# Designing a minibinder against a bacterial CBS domain-containing protein

The target is a CBS domain-containing protein from bacteria.

Target sequence: MDIVDTLSAILNHKKSRAVWTIPPDHMVFEAIQLMSGKNIGALPVVRDTVLVGIVSERDYTRKVILKGRSSRDTPVGDIMTEDLVTADPSMKVLSALQLMTERSIRHLPVVVDEELTGIVSIGDLVRHVISCQAALIDQLKDYVLGPSPR

Starting binder: MSLRERFEKAERLFKRVKKLKFSSKKAKTFKQVLKILAKFIKKQLDDDGDDESFISSMLDAFFELWRSLFSNPELYEALKDQ

This is the structural model for those sequences.
Amino acid sequence: MDIVDTLSAILNHKKSRAVWTIPPDHMVFEAIQLMSGKNIGALPVVRDTVLVGIVSERDYTRKVILKGRSSRDTPVGDIMTEDLVTADPSMKVLSALQLMTERSIRHLPVVVDEELTGIVSIGDLVRHVISCQAALIDQLKDYVLGPSPR
Amino acid sequence: MSLRERFEKAERLFKRVKKLKFSSKKAKTFKQVLKILAKFIKKQLDDDGDDESFISSMLDAFFELWRSLFSNPELYEALKDQ
């Protein structure tokens, strides 16, 4: 593995290949249940196969909890981020880190020909960088792969 | 140690690494990653300081990455002379 890997490499190493999504007319409560149950921090919002937004635990905290709203009565479309920053699978990990820092985003949808193929978090990118260094250092001794599956 | 104190430690460590000149492309790339991550954490802390769990996890990642840079004793000795 190399630090110059692409987002394709990140997506191939994720434990779950499924891309969990939610429609914009579903309630935030369902989004939170799905994020908690799948142990993910954000969901792409898809309507009629089209990526229309992204909703995150941060959106829930800032736009629902702190505003005193009910997650059971708030549609995902009301709080989702619609000004999307996306990437293609060939984007380099370092370029994605830079982009996510510049745009202050924690999750980056990966798209091919307008079709959602995955999503990466800033944590996914950092874990990848750490694992690349660990592999080089531990050539002789460490055959135990990284932390628990996700 | 508070979240602010942990970030201040991360900044101090990065300032030491920032001064170091590395000859290898890999070491230069690690330095770039540390720089980007420190900048990301600062933006998150300034914008959403009450998201302590997330910011703490990003700080943990910074320190793990920093330790991985210095896990080689020869590299560590060369770097601490800077």
């Amino acid at each position: 593995m190399d630090i110059v890997d692409t987002l394709s490499a990140i997506l191939n190493h994720k434990k779950s290949r499924a891309v969990w999504t939610i429609p914009p007319d579903h309630m935030v409560f369902e989004a939170i249940q799905l994020m908690s149950g799948k142990n993910i921090g954000a969901l792409p919002v898809v309507r009629d196969t089209v990526l229309v937004g992204i909703v995150s635990e941060r959106d829930y905290t800032r736009k629902v909890i702190l505003k005193g709203r009910s997650s059971r009565d708030t549609p995902v479309g009301d709080i989702m981020t619609e000004d999307l920053v996306t990437a293609d699978p060939s984007m380099k990990v370092l370029s994605a880190l830079q982009l996510m820092t510049e745009r202050s985003i924690r999750h980056l949808p990966v798209v091919v020909d307008e079709e959602l193929t995955g999503i990466v978090s800033i944590g996914d990118l950092v874990r990848h960088v750490i694992s690349c260094q660990a592999a080089l250092i531990d050539q002789l001794k460490d055959y135990v792969l990284g932390p628990s599956p996700r | 140690m508070s979240l602010r104190e942990r970030f201040e430690k991360a900044e101090r460590l990065f300032k030491r690494v920032k001064k170091l000149k590395f000859s290898s492309k890999k070491a230069k790339t690690f330095k770039q990653v540390l720089k980007i991550l420190a900048k990301f954490i600062k933006k998150q802390l300034d914008d959403d300081g009450d998201d302590e769990s997330f910011i703490s996890s990003m700080l943990d990642a910074f320190f793990e990455l920093w330790r991985s840079l210095f896990s080689n004793p020869e590299l560590y000795e060369a770097l601490k002379d800077q």

Every structure and binding effect here comes from computer prediction, not from measurement.

## Round 1: F to Q at position 40, F to V at 54, S to E at 71

The binder's F40, on helix 2, rests against target T101 and I122. On helix 3, F54 touches target R106 and I122, while S71 has no regular partner. As for these swaps, the binder is predicted to end up binding far worse than the starting design, our current lead. No reliable pose emerges. Removing both rings from around target I122 probably costs too much hydrophobic packing.

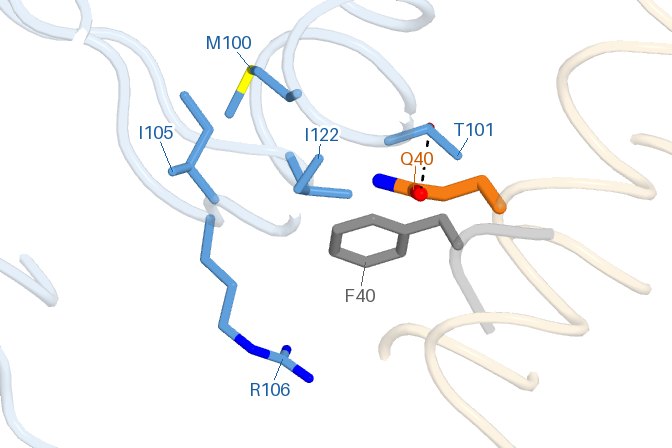
F to Q at position 40 near target T101, R106 and I122, with the old side chain gray, the new one orange and target residues blue. The close-ups each come from a single predicted structure, whose polar contacts are dashed; the text counts only contacts that most of the models share.

## Round 2: D to W at position 47, L to Y at 65

The binder's loop residue D47 forms salt bridges with target R58 and R62, and L65 on helix 3 meets target V129 and I130. With these swaps, predicted binding comes out much weaker than for the current lead. The binder's placement is uncertain. Lost charge pairing or crowding by the new rings could be responsible.

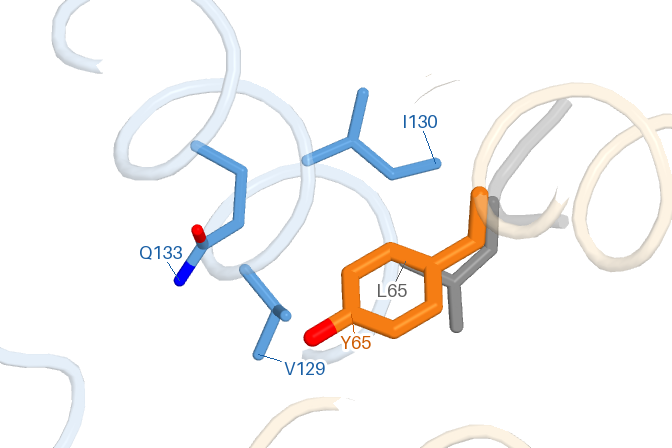
L to Y at position 65, with target V129, I130 and Q133.

## Round 3: K to R at position 26, D to V at 50

Binder K26 on helix 2 leans on target L136, and D50 in the loop makes no lasting contact. For this variant, we'd expect binding on par with the current lead's, so the lead stays. R26 still touches L136, consistent with one long basic side chain standing in for another, and V50 remains unengaged. Binder D48 trades its salt bridge to target R62 for a backbone hydrogen bond.

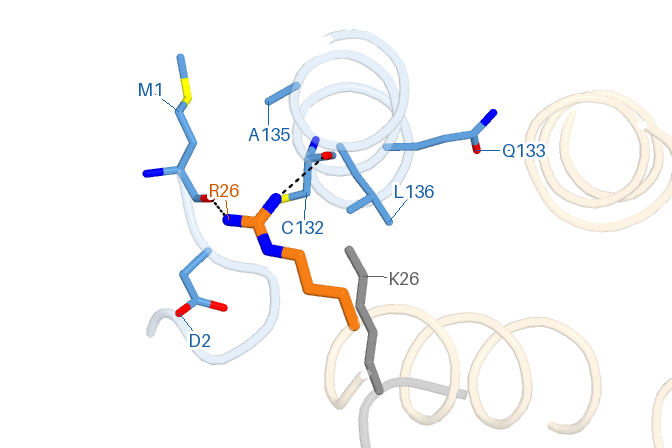
K to R at position 26, with target Q133, A135 and L136.

## Round 4: F to Y at position 30, L to R at 37, E to T at 64

Binder F30 covers target V129 and Q133, L37 meets target V126, and E64 lies against target I130. If the binder undergoes these swaps, its complex is predicted to form far less readily. No convincing arrangement is found. I'd suspect R37, which puts a charge against a hydrophobic spot, but it isn't tested alone.

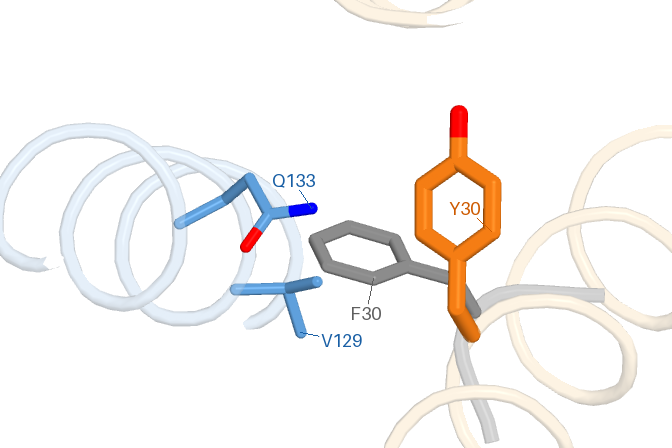
F to Y at position 30, overlaid on the earlier pose beside target V129 and Q133.

## Round 5: V to N at position 33, F to P at 40

On binder helix 2, V33 sits against target L97 and V129, and F40 against target T101 and I122. As for this pair, the modelled binder ends up binding far worse, with no dependable pose. Asparagine brings a polar group to a greasy patch, while proline removes the ring and may distort the helix.

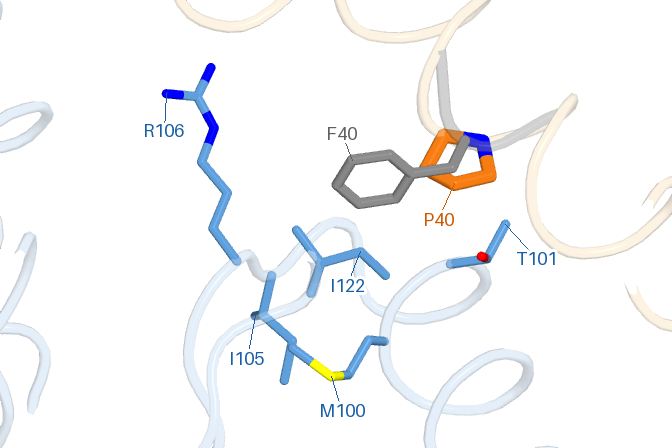
F to P at position 40, overlaid on the earlier pose near target T101 and I122.

## Round 6: V to S at position 33, L to I at 65

Binder V33 and L65 both touch target V129, and also reach L97 and I130 respectively. With these swaps, computed binding comes out weaker than for the current lead. S33 only grazes target I3, L94 and V129, and I65 shifts to target I130 and Q133. Binder K43 gains a hydrogen bond to target S104, but D47 loses target R58. Thinner hydrophobic coverage is a plausible cause.

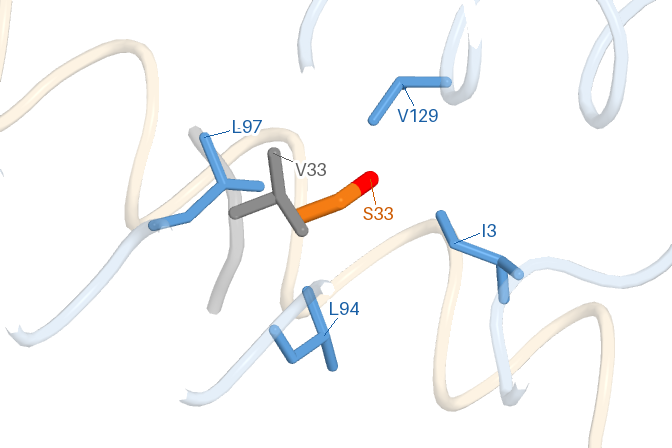
V to S at position 33, with target I3, L94, L97 and V129.

## Round 7: F to S at position 40, M to A at 58, E to Q at 64

Binder F40 and M58 share target I122, and E64 touches target I130. For this variant, we'd expect binding to be much weaker than the current lead's. It has no trustworthy pose. Shrinking both large side chains likely leaves a hollow over I122.

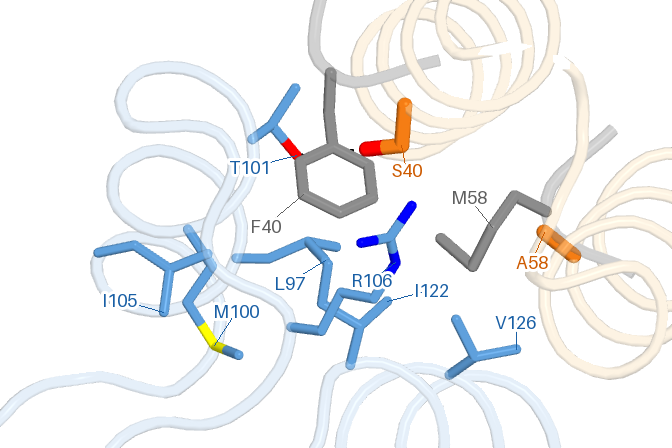
F to S at position 40 and M to A at 58, with target T101, I122 and V126.

## Round 8: T to I at position 29, E to N at 64, S to R at 71

Binder T29 on helix 2 touches target I3, E64 meets target I130, and S71 is unengaged. If the binder undergoes these swaps, the modelled complex forms less readily. I29 keeps I3, while N64 and R71 just brush target I130 and Q133 respectively. Binder Q32 and I36 let go of target L94, though F30 picks up target I3 and I36 picks up target T101. These mixed changes don't single out a cause.

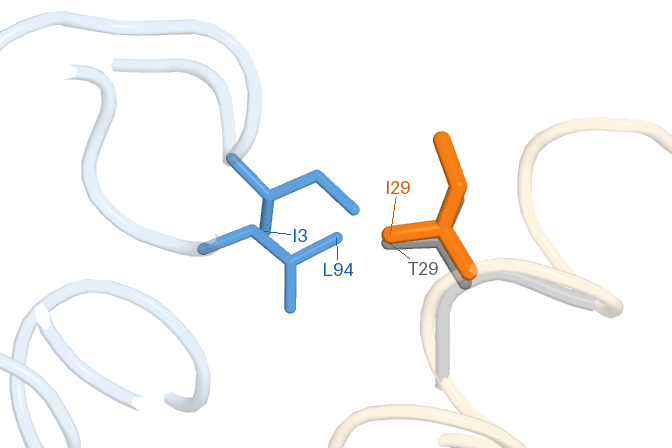
T to I at position 29, with target I3 and L94.

## Round 9: K to S at position 43, D to L at 47, F to W at 54

Binder K43, on helix 2, hydrogen bonds to the backbone of target T101 and E102. D47 pairs with target R58 and R62, and F54 rests on target R106 and I122. As for this trio, the binder is expected to end up binding far worse. Its position is unresolved. Serine is probably too short for the backbone bonds, leucine cannot form salt bridges, and tryptophan may not fit.

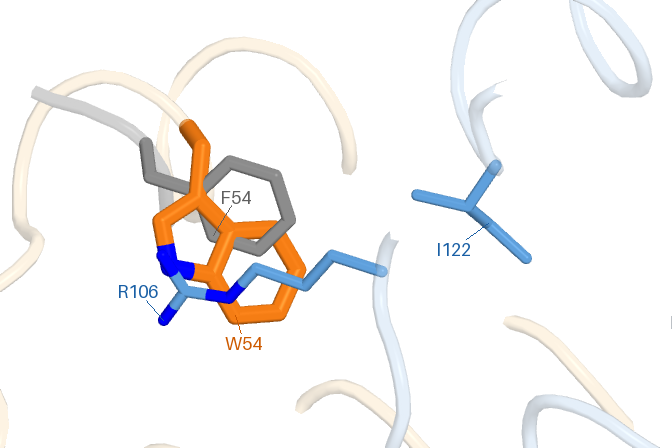
F to W at position 54, overlaid on the earlier pose beside target R106 and I122.

## Round 10: I to L at position 36, A to L at 61

Binder I36 on helix 2 contacts target L94, L97 and Q98, while A61 on helix 3 hardly reaches target V126 and I130. With these swaps, predicted binding comes out stronger, and this becomes the current lead.

L36 keeps L97 and Q98 and adds a backbone hydrogen bond to target T101, while L61 settles onto V126. Binder F40 gains target S104 and I105, and Q44 bonds to S104. In exchange, binder D47 loses target R58, F54 loses I122, and L65 loses V129. Leucine plausibly fills space that alanine left empty, though either swap could be behind the gain.

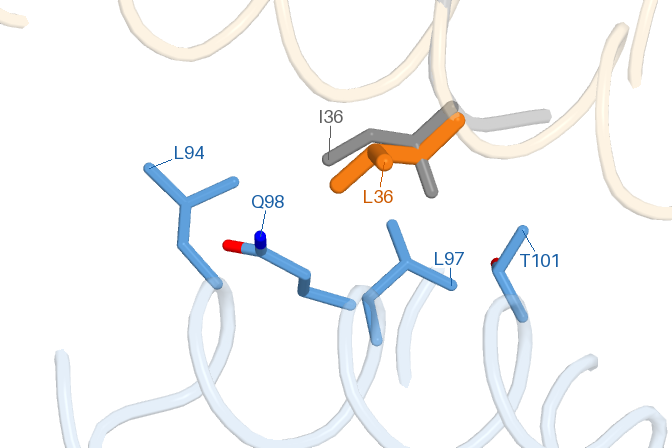
I to L at position 36, with target L94, L97, Q98 and T101.

## Round 11: G to D at position 49, A to Q at 78

Neither binder G49 in the loop nor A78 on helix 4 holds a steady target contact. For this variant, we'd expect binding on par with the current lead's, and neither swap is kept. D49 only skims target R58 and R106, and Q78 stays unengaged. Binder Q44 loses its bond to target S104, and D48 its salt bridge to R58. Simply adding an acid near the arginines seems insufficient.

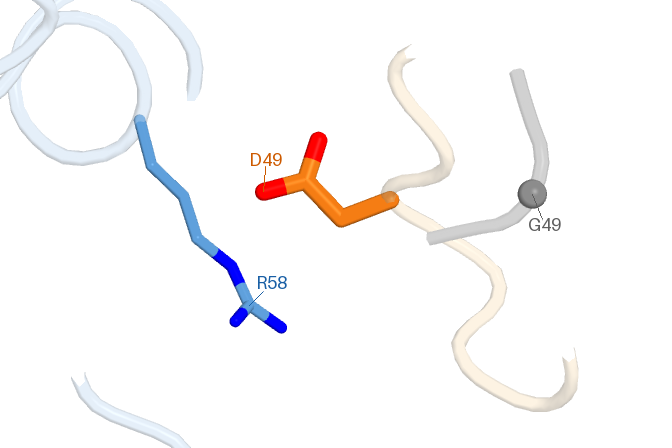
G to D at position 49 near target R58, with the old binder overlaid on the new pose.

## Round 12: Q to A at position 32, K to Y at 39, F to R at 54

Binder Q32 and K39, on helix 2, touch target L94 and T101 respectively, and F54 lies on target R106. If the binder undergoes these swaps, its complex is predicted to form much less readily. No credible pose is found. R54 would face another arginine, so repulsion may contribute.

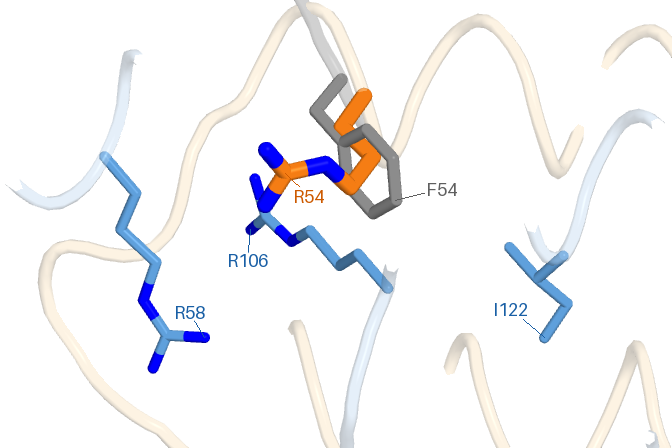
F to R at position 54, overlaid on the earlier pose near target R58, R106 and I122.

## Round 13: T to W at position 29, F to N at 30, F to E at 54

In the current lead, T29 grazes target L94, F30 meets target Q133, and F54 meets target R106. As for these swaps, the modelled binder ends up binding far worse. Yet W29 spreads over target V93, L94 and V129, N30 hydrogen bonds to Q133, and E54 still touches R106. Binder F40 and L79 gain target M100 and L140 respectively, while Q44 loses S104. The contacts don't explain so large a drop.

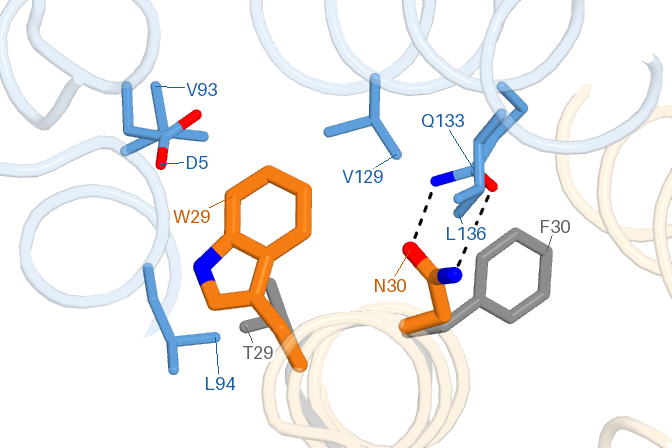
T to W at position 29 and F to N at 30, with target V93, L94, V129 and Q133.

## Round 14: F to L at position 30, Q to E at 44, S to A at 71

Binder F30 touches target Q133, Q44 on helix 2 hydrogen bonds to target S104 and R106, and S71 has no fixed partner. With these swaps, computed binding comes out stronger, making this the current lead.

L30 reaches target I3 as well as Q133, E44 forms salt bridges with target R58 and R106, and A71 touches target I137. Binder K43, D47 and S68 gain contacts with target S104, R62 and Q133 respectively, while F40, D48 and M58 lose S104, R58 and I122. An acid between arginines makes chemical sense, as does extra nonpolar contact, but the credit can't be divided.

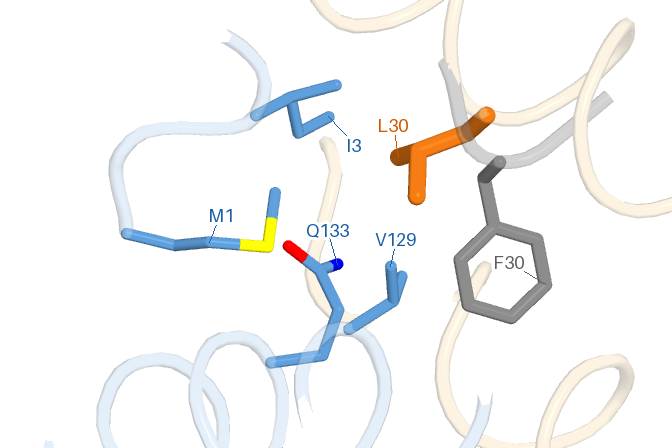
F to L at position 30, with target I3, V129 and Q133.

## Round 15: V to M at position 33, F to W at 40

Binder V33 sits on target L97, and F40 on target T101 and I122. For this variant, we'd expect binding to be far weaker than the current lead's. The binder finds no well-defined placement. Both replacements are hydrophobic but bigger, which suggests that at least one site is short of room.

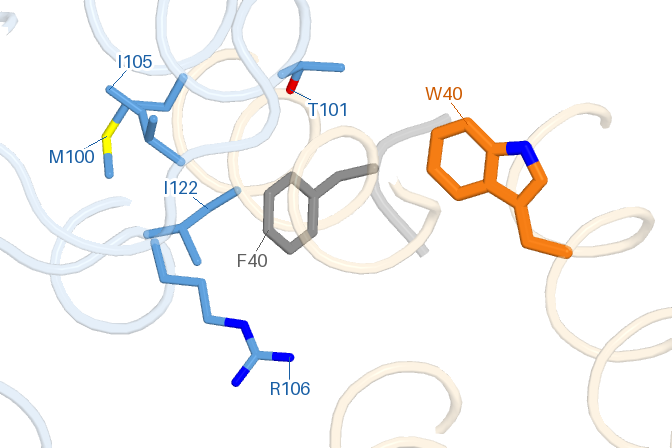
F to W at position 40, overlaid on the earlier pose near target T101, I105 and I122.

## Round 16: F to Y at position 40, E to D at 64

Binder F40 contacts target T101 and I122, and E64 contacts target I130. If the binder undergoes these swaps, the complex should form about as readily in the model, so the current lead stands. Y40 keeps both partners, adds target M100 and I105, and hydrogen bonds to the I105 backbone. D64 scarcely reaches I130. Position 40 appears to suit a six-membered aromatic ring, although a gain there could be masking a loss at 64.

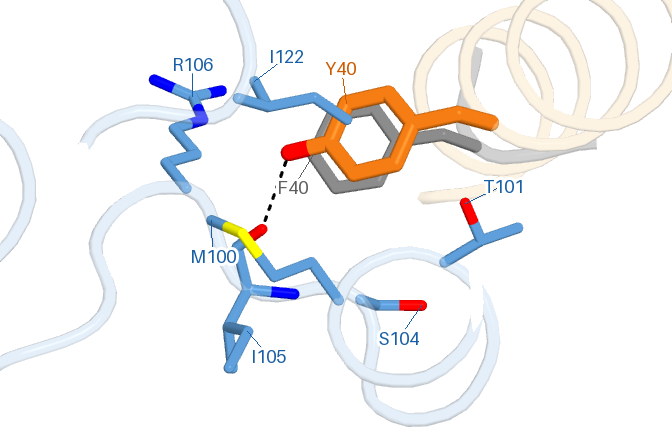
F to Y at position 40, with target M100, T101, I105 and I122.

## Round 17: L to M at position 36, E to K at 44, E to K at 64

Binder L36 touches target L97 and Q98, E44 pairs with target R58 and R106, and E64 lies on target I130. As for this set, the binder is predicted to end up binding worse. M36 and K64 keep their partners. K44 hydrogen bonds to target S104 but puts positive charge beside both arginines, the likeliest cause amid smaller contact shifts elsewhere.

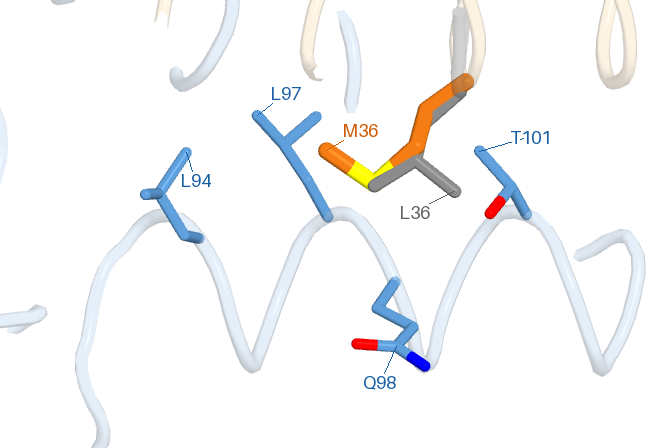
L to M at position 36, with target L94, L97, Q98 and T101.

## Round 18: D to N at position 47, S to A at 68, A to L at 71

Binder D47 pairs with target R58 and R62. On helix 3, S68 touches target Q133 and makes a backbone hydrogen bond with it, while A71 meets target I137. With these swaps, predicted binding comes out far weaker, and no firm pose results. Asparagine keeps aspartate's shape without its charge, so the lost salt bridges are a reasonable suspect, though the helix swaps may matter too.

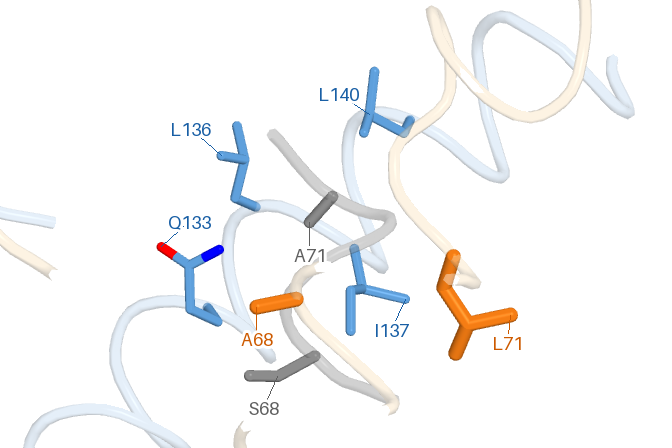
A to L at position 71 and S to A at 68, overlaid on the earlier pose near target Q133 and I137.

## Round 19: E to A at position 64, A to K at 71, N to D at 72

Binder E64 touches target I130, A71 touches target I137, and the loop residue N72 brushes target Q133. For this variant, we'd expect binding on par with the current lead's, so it isn't adopted. A64 and D72 make only glancing contact, K71 lies along Q133 and I137, and binder K43 loses its bond to target S104. These positions seem fairly forgiving.

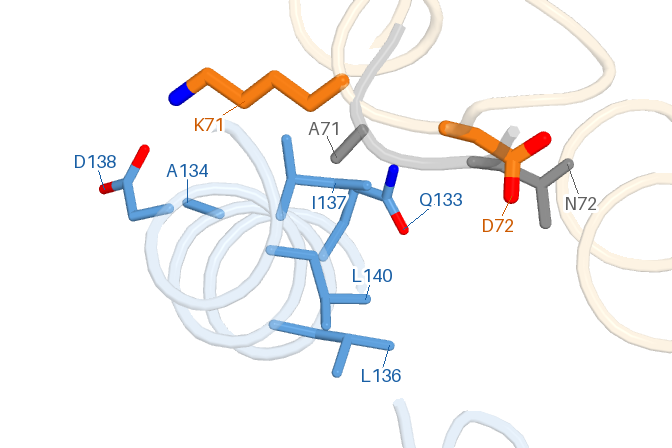
A to K at position 71 and N to D at 72, with target Q133, L136 and I137.

## What this target wants from a binder

The best design is the one from round 14. It carries F to L at position 30, I to L at 36, Q to E at 44, A to L at 61 and S to A at 71. It has a confidently modelled interface and is predicted to bind far better than the starting design.

Final binder: MSLRERFEKAERLFKRVKKLKFSSKKAKTLKQVLKLLAKFIKKELDDDGDDESFISSMLDLFFELWRSLFANPELYEALKDQ

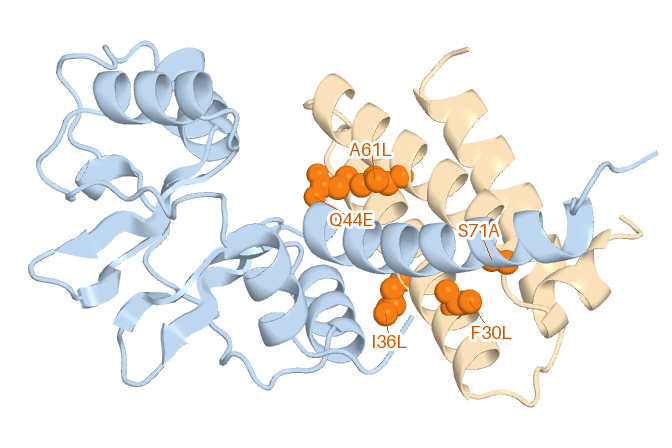
The final complex, with the target pale blue, the binder pale orange and the side chains that differ from the start as orange spheres.

The predictions favor moderately sized hydrophobic side chains along the target's helices. Binder V33 and L36 cover target L97, L37, L61 and L65 gather around target V126, and L30 reaches target I3. Binder position 40 does best with F or Y against target T101 and I122, and every variant that replaces F54, beside target R106, fares much worse.

They also favor acids facing the target's arginines, with binder E44, D47, D50 and D51 pairing with R58, R62 and R106. Binder K43 supplies hydrogen bonds to the backbone of target T101 and E102. Binder positions 26, 64 and 71 accept some variation, and 50 tolerated valine before it had a salt bridge.

Most swaps came in groups, so the cautions are inferences. The predictions argue against polar residues at binder positions 33 and 37, positive charge at 44 or 54, losing the acid at 47, and side chains at 40 that are much smaller or bulkier than phenylalanine.